Scientist: The target is a DUF411 domain-containing protein from Gemmatimonadetes, with this sequence: MGVGLAPLGLALLVGGCAPEAAGESGGAAATPSMAMVDATLAATIAETPTITVYKSPTCGCCALWVDHMREAGFELDVLDMDDADLIRVKLDAGVPLQMQTCHTALVGDYVFEGHIPADVIARFLAEKPAAHGLAVPGMPIGSPGMEFGDRVDPYDVIEFDAAGNLSVYESR

The starting minibinder is: MLEEIKKKLEKNPNNSKEEADEIFEILEKIAIENLDNEEIIFFIFDILKLMELNKDKEVMMLAGSLLQKIMRKWILYVDENQ

Predicted structure:
Amino acid sequence: MGVGLAPLGLALLVGGCAPEAAGESGGAAATPSMAMVDATLAATIAETPTITVYKSPTCGCCALWVDHMREAGFELDVLDMDDADLIRVKLDAGVPLQMQTCHTALVGDYVFEGHIPADVIARFLAEKPAAHGLAVPGMPIGSPGMEFGDRVDPYDVIEFDAAGNLSVYESR
Amino acid sequence: MLEEIKKKLEKNPNNSKEEADEIFEILEKIAIENLDNEEIIFFIFDILKLMELNKDKEVMMLAGSLLQKIMRKWILYVDENQ
Repeated sequence: MGVGLAPLGLALLVGGCAPEAAGESGGAAATPSMAMVDATLAATIAETPTITVYKSPTCGCCALWVDHMREAGFELDVLDMDDADLIRVKLDAGVPLQMQTCHTALVGDYVFEGHIPADVIARFLAEKPAAHGLAVPGMPIGSPGMEFGDRVDPYDVIEFDAAGNLSVYESR
Repeated sequence: MLEEIKKKLEKNPNNSKEEADEIFEILEKIAIENLDNEEIIFFIFDILKLMELNKDKEVMMLAGSLLQKIMRKWILYVDENQ
């Protein structure tokens, strides 16, 4: 007693109507949870007051970071100043000495030091943590504003509190 | 040597990548050997800021990166030796 393999025979002989290659939705579609995350970050960015950025007038990578932040939807005011004034801004803002780098961004009571990815900043602001700020010390190759070819050096985004205590917020 | 480098860059910051790499090596060596000398360190910062004006994006980015590397070493040195 052979079980009829009608599904097999049917599948092979239906080739007269080739299935249309449906125009599949391009790229990876966000899941509902990803869509909710994107909407939350977009809302946080839109409600964020103008961020003030302090930098040296010659810092080209700082300017590229500003472009990165604007592309994400943040509003920024850029204030160029000499080194003495910039160091004073960092000290007054409570940036720990070992975290100090090329530029400092201020919004509300939060401090953002260096080449921090815009999505990390948006997430931090959406969380409204008790922490004082974030830093990316140095100028890691591949961080926003430091893109050079395909090279990406690993780096940490460091969270700091008002007392200067440090912890890793996120690794990239 | 540093004064001649600075004077040349003040006239034209757009040196070649190869020339810039030679300067970076010289500046880093001198800075590390002279962390106790604030005047030398700040003179090196002035040179690196001139190199940040280079139209070559790679030179501009490497100059900024080296400046911050040296500044962090200097700040930590001063803090540990105060």

Colleague: Every structure and binding outcome here is predicted by computation, and none is measured.

Scientist: How does the first candidate, p.Lys49Met/p.Glu58Asp, fare?

Colleague: It ranks worse than the start, which remains the incumbent. Lys49, on binder helix 3, forms a salt bridge with target Asp83, and Glu58, on helix 4, rests against target Phe148. Methionine removes the charge and aspartate shortens the reach. The candidate has no reliable predicted pose, and either swap could be responsible.

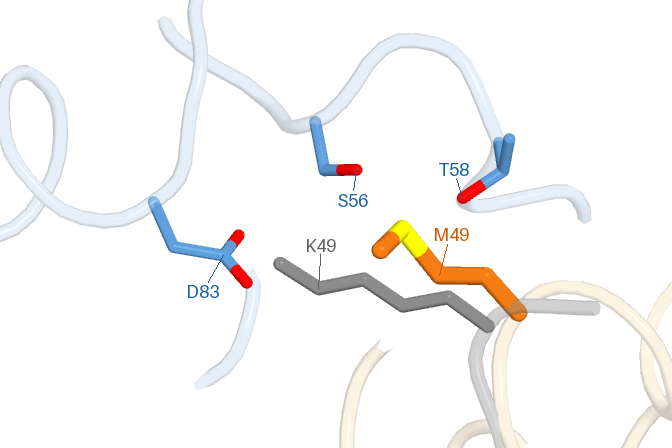
The p.Lys49Met swap beside target Ser56, Thr58 and Asp83, with the old side chain gray, the new one orange and the target's residues blue. Dashes in these pictures mark polar contacts in a single prediction; the text follows the consensus of the predictions, so the two can differ.

Scientist: What about p.Ile75Phe, on helix 4?

Colleague: Predicted affinity decreases. The binder's Ile75 lies against target Leu97, and with phenylalanine the binding arrangement becomes uncertain. Both side chains are hydrophobic, so the trouble may be the size or shape of the ring.

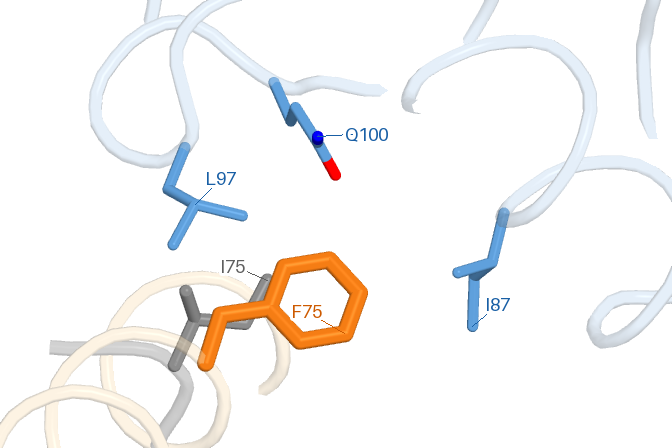
The p.Ile75Phe swap with target Ile87, Leu97 and Gln100.

Scientist: And p.Glu58Ile/p.Ile75Met?

Colleague: That pair is predicted to impair binding. It puts a branched hydrocarbon where glutamate meets target Phe148, and a longer, flexible chain where isoleucine meets target Leu97. No dependable complex emerges, and the effects of the swaps can't be separated.

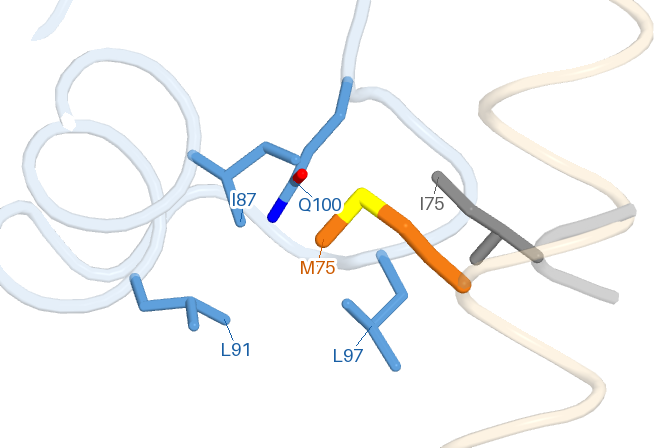
The p.Ile75Met swap near target Ile87, Leu91, Leu97 and Gln100.

Scientist: What does p.Ser65Met do?

Colleague: Predicted affinity is about the same, so the swap isn't kept. Ser65, on binder helix 4, only grazes target Met139 and Met146, whereas methionine nestles against them and Ile141. That looks like a good hydrophobic match, and the contacts don't explain why it brings no clear gain.

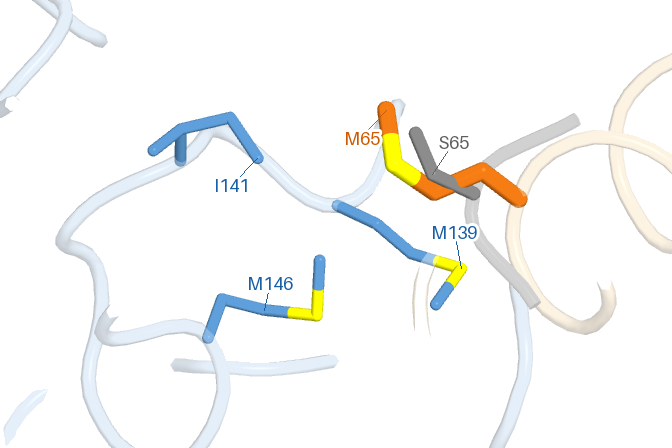
The p.Ser65Met swap among target Met139, Ile141 and Met146.

Scientist: How does p.Glu52Ile/p.Leu76His compare?

Colleague: Its predicted affinity is lower. Glu52, on binder helix 3, leans on target Thr58 and hydrogen-bonds to it, while Leu76, on helix 4, just brushes target Gln98. An isoleucine side chain can't make that hydrogen bond, which is a plausible cause. But the candidate can't be placed with confidence, and the histidine may contribute.

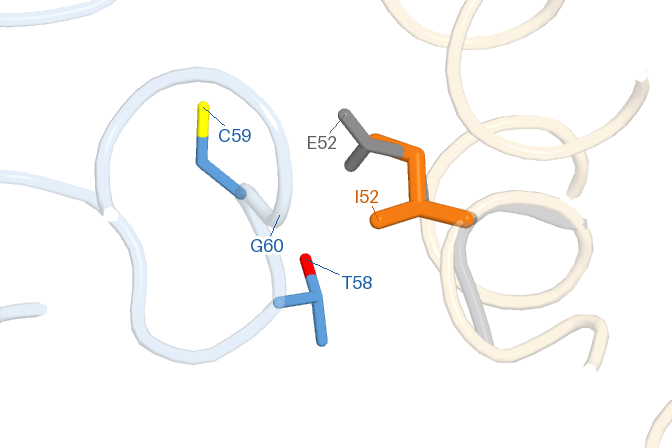
The p.Glu52Ile swap, laid onto the incumbent's pose, with target Thr58, Cys59 and Gly60.

Scientist: What happens with p.Glu52Lys?

Colleague: It is predicted to diminish binding, and no clear pose remains. Lysine reverses the charge and replaces a hydrogen-bond acceptor with a donor. I infer that the hydroxyl of target Thr58 is better served by glutamate's carboxylate.

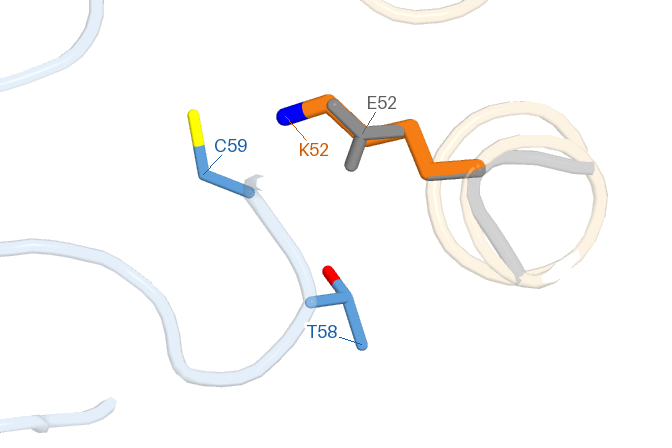
The p.Glu52Lys swap, overlaid on the incumbent's pose, beside target Thr58 and Cys59.

Scientist: And p.Gln68Leu, in the middle of helix 4?

Colleague: This ranks worse, leaving the start as the incumbent. The binder's Gln68 fits against target Thr101, Cys102 and Met139, and hydrogen-bonds to the Cys102 backbone. With leucine, the placement is doubtful. Its side chain offers no polar partner, which this target loop probably needs.

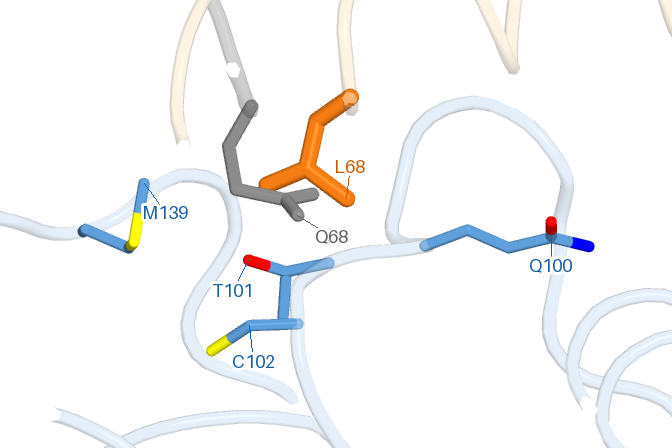
The p.Gln68Leu swap with target Gln100, Thr101, Cys102 and Met139.

Scientist: What about p.Ser65Met/p.Gln68Asp?

Colleague: Predicted affinity increases greatly, and this becomes the incumbent. The binder's Met65 settles against target Met139, Ile141 and Met146, a patch that serine hardly reaches. Its Asp68 gives up glutamine's hold on target Cys102, but stays against Thr101 and Met139 and gains a hydrogen bond to Thr101.

Scientist: Which swap deserves the credit?

Colleague: Met65 alone makes little difference, so the gain seems to need Asp68, whose short carboxylate may suit target Thr101. No candidate has Asp68 without Met65, however, so they may work together. Both carry forward.

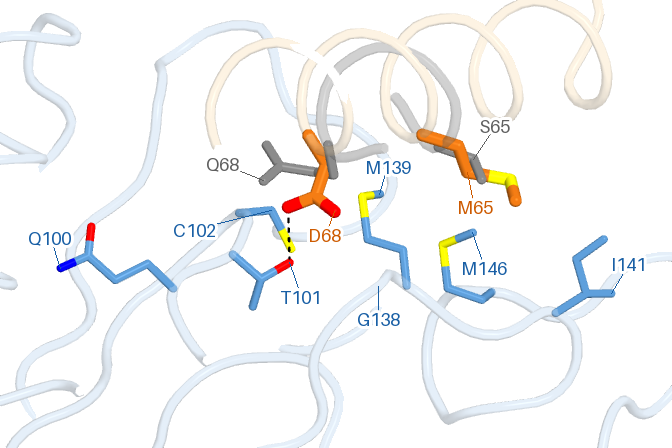
The p.Ser65Met/p.Gln68Asp swaps, with target residues including Thr101, Cys102, Met139, Ile141 and Met146.

Scientist: On that background, what does p.Ile75Leu do?

Colleague: It is predicted to improve binding and is kept. In the incumbent, Ile75 touches target Ile87 and Leu97, while leucine retains only Ile87. The contacts alone don't explain the gain. Leucine generally suits a helix better, and its shape may fit this hydrophobic spot more comfortably.

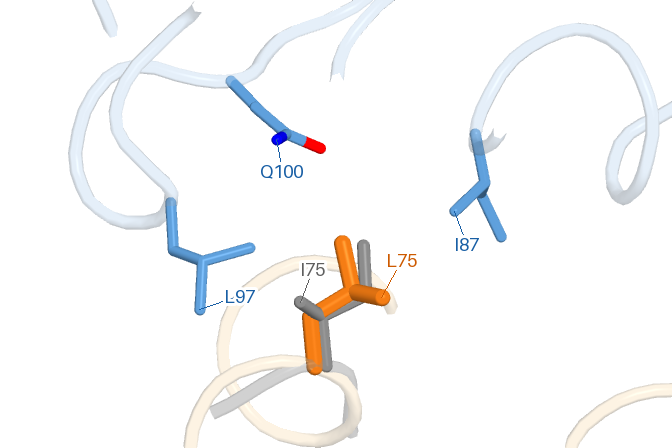
The p.Ile75Leu swap beside target Ile87, Leu97 and Gln100.

Scientist: How does p.Phe42Tyr/p.Glu52Lys, on helix 3, come out?

Colleague: Far worse in the ranking, with no trustworthy pose. The binder's Phe42 only skims target Asp83, and tyrosine adds a hydroxyl to that ring. Lys52 takes away the carboxylate that bonds to target Thr58. Since p.Glu52Lys alone ranks worse on the starting design, it is the likelier cause, though tyrosine's share is unknown.

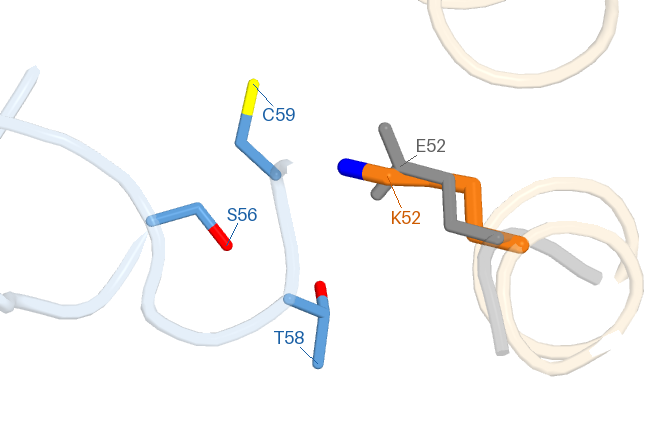
The p.Glu52Lys swap near target Ser56, Thr58 and Cys59.

Scientist: And p.Met61Lys, on helix 4?

Colleague: Predicted affinity decreases. The binder's Met61 sits against target Cys61, Met146 and Phe148. Lysine keeps Met146 and Phe148, loses Cys61, and hydrogen-bonds to the backbone of target Glu147. Meanwhile binder Lys57 loses its own bond to that backbone, and binder Leu62 comes against target Phe148. The new bond thus seems a mere trade, paid for by putting a charge in a largely nonpolar patch.

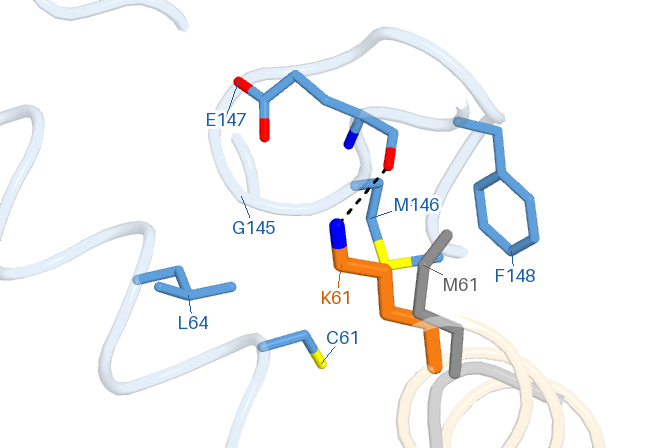
The p.Met61Lys swap, with target residues including Cys61, Met146, Glu147 and Phe148.

Scientist: What is the effect of p.Glu52Asp?

Colleague: It is predicted to impair binding severely, and the complex is no longer well defined. Aspartate keeps the charge but is one methylene shorter. That suggests the hydrogen bond and packing with target Thr58 depend on glutamate's reach, and that negative charge alone isn't enough.

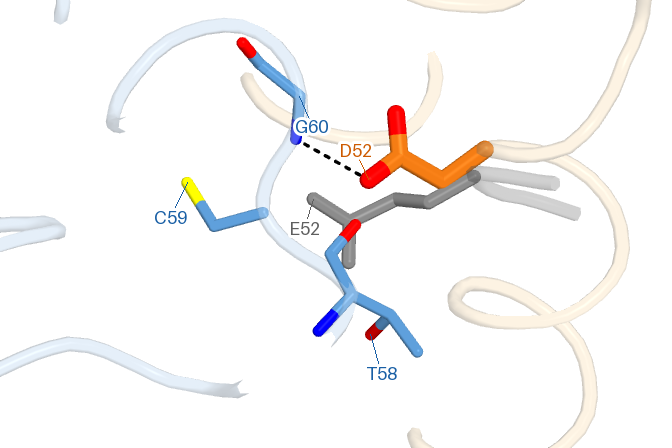
The p.Glu52Asp swap with target Thr58, Cys59 and Gly60.

Scientist: What about p.Glu58Ser/p.Leu75Gln?

Colleague: Predicted affinity is much lower, and the binder finds no convincing position. Serine offers less surface than glutamate to target Phe148, and glutamine brings a polar amide to where leucine meets target Ile87. Either change could cost packing, and this pair can't tell us which matters more.

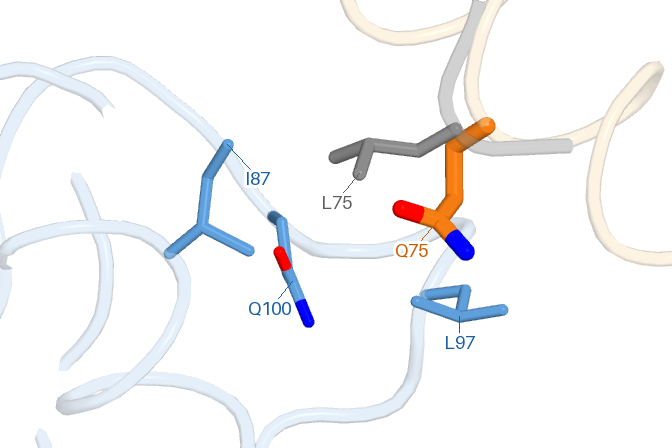
The p.Leu75Gln swap, laid onto the incumbent's pose, near target Ile87, Leu97 and Gln100.

Scientist: How does p.Leu67Lys fare?

Colleague: This swap is predicted to boost binding, and it joins the incumbent. Leu67, on binder helix 4, has no consistent contact with the target, whereas lysine forms a salt bridge with target Asp83. The binder's Phe42 also comes to rest on target Asp83 and Ala84. The added positive charge probably complements the aspartate and may help seat the neighbouring binder helix.

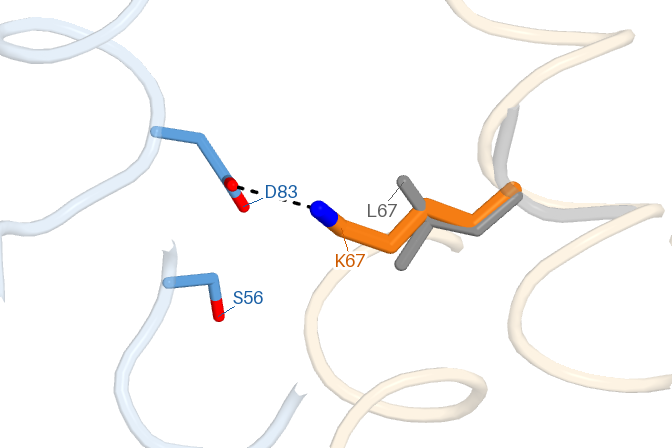
The p.Leu67Lys swap beside target Ser56 and Asp83.

Scientist: And p.Phe42Trp?

Colleague: It ranks about level, so the incumbent keeps Phe42. Tryptophan covers target Asp83 and Ala84 just as phenylalanine does, and the larger ring apparently finds nothing more to engage.

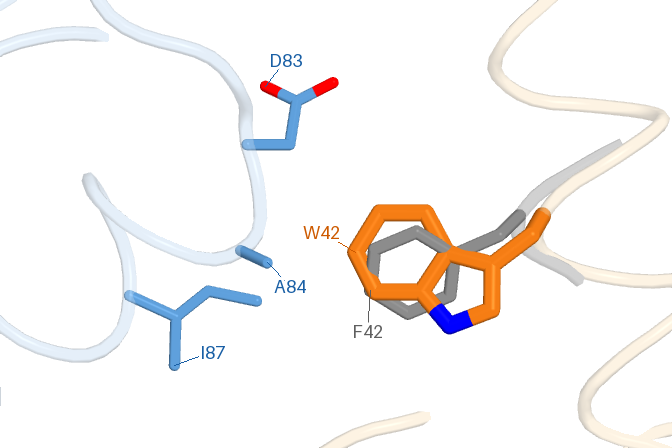
The p.Phe42Trp swap with target Asp83, Ala84 and Ile87.

Scientist: Which candidate is best overall?

Colleague: The one carrying p.Ser65Met/p.Leu67Lys/p.Gln68Asp/p.Ile75Leu. It ranks far better than the start, and its interface is predicted with confidence. Its sequence is: MLEEIKKKLEKNPNNSKEEADEIFEILEKIAIENLDNEEIIFFIFDILKLMELNKDKEVMMLAGMLKDKIMRKWLLYVDENQ

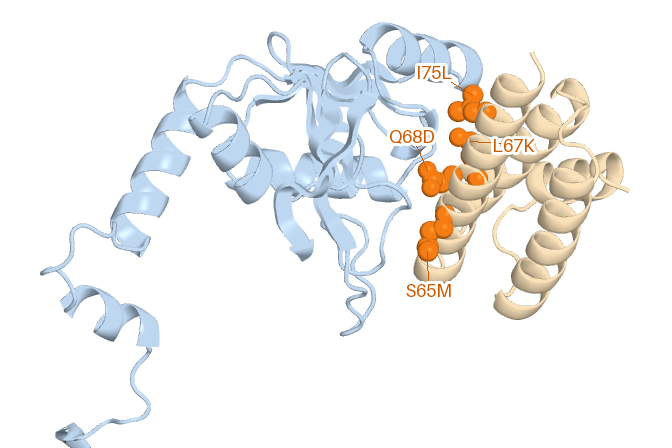
The whole final complex, with the target pale blue, the binder pale orange and the side chains that differ from the start as orange spheres.

Scientist: So what does this target want from a binder?

Colleague: The predictions favor nonpolar packing along binder helix 4, combined with well-placed polar groups on helices 3 and 4. Methionines at binder positions 61 and 65 together cover target Cys61, Met139, Ile141, Met146 and Phe148, and leucine at 75 meets target Ile87. For the polar contacts, they favor a long carboxylate at 52 for target Thr58, aspartate at 68 for target Thr101 when Met65 is present, and lysines at 49 and 67 for target Asp83. At binder position 42, phenylalanine and tryptophan serve about equally.

They disfavor shortening the binder's Glu52 or reversing its charge, and likewise lysine at 61, leucine at 68 and phenylalanine at 75. Keeping binder Lys49 and Glu58 and avoiding a polar residue at 75 also look prudent, though that evidence comes only from paired swaps.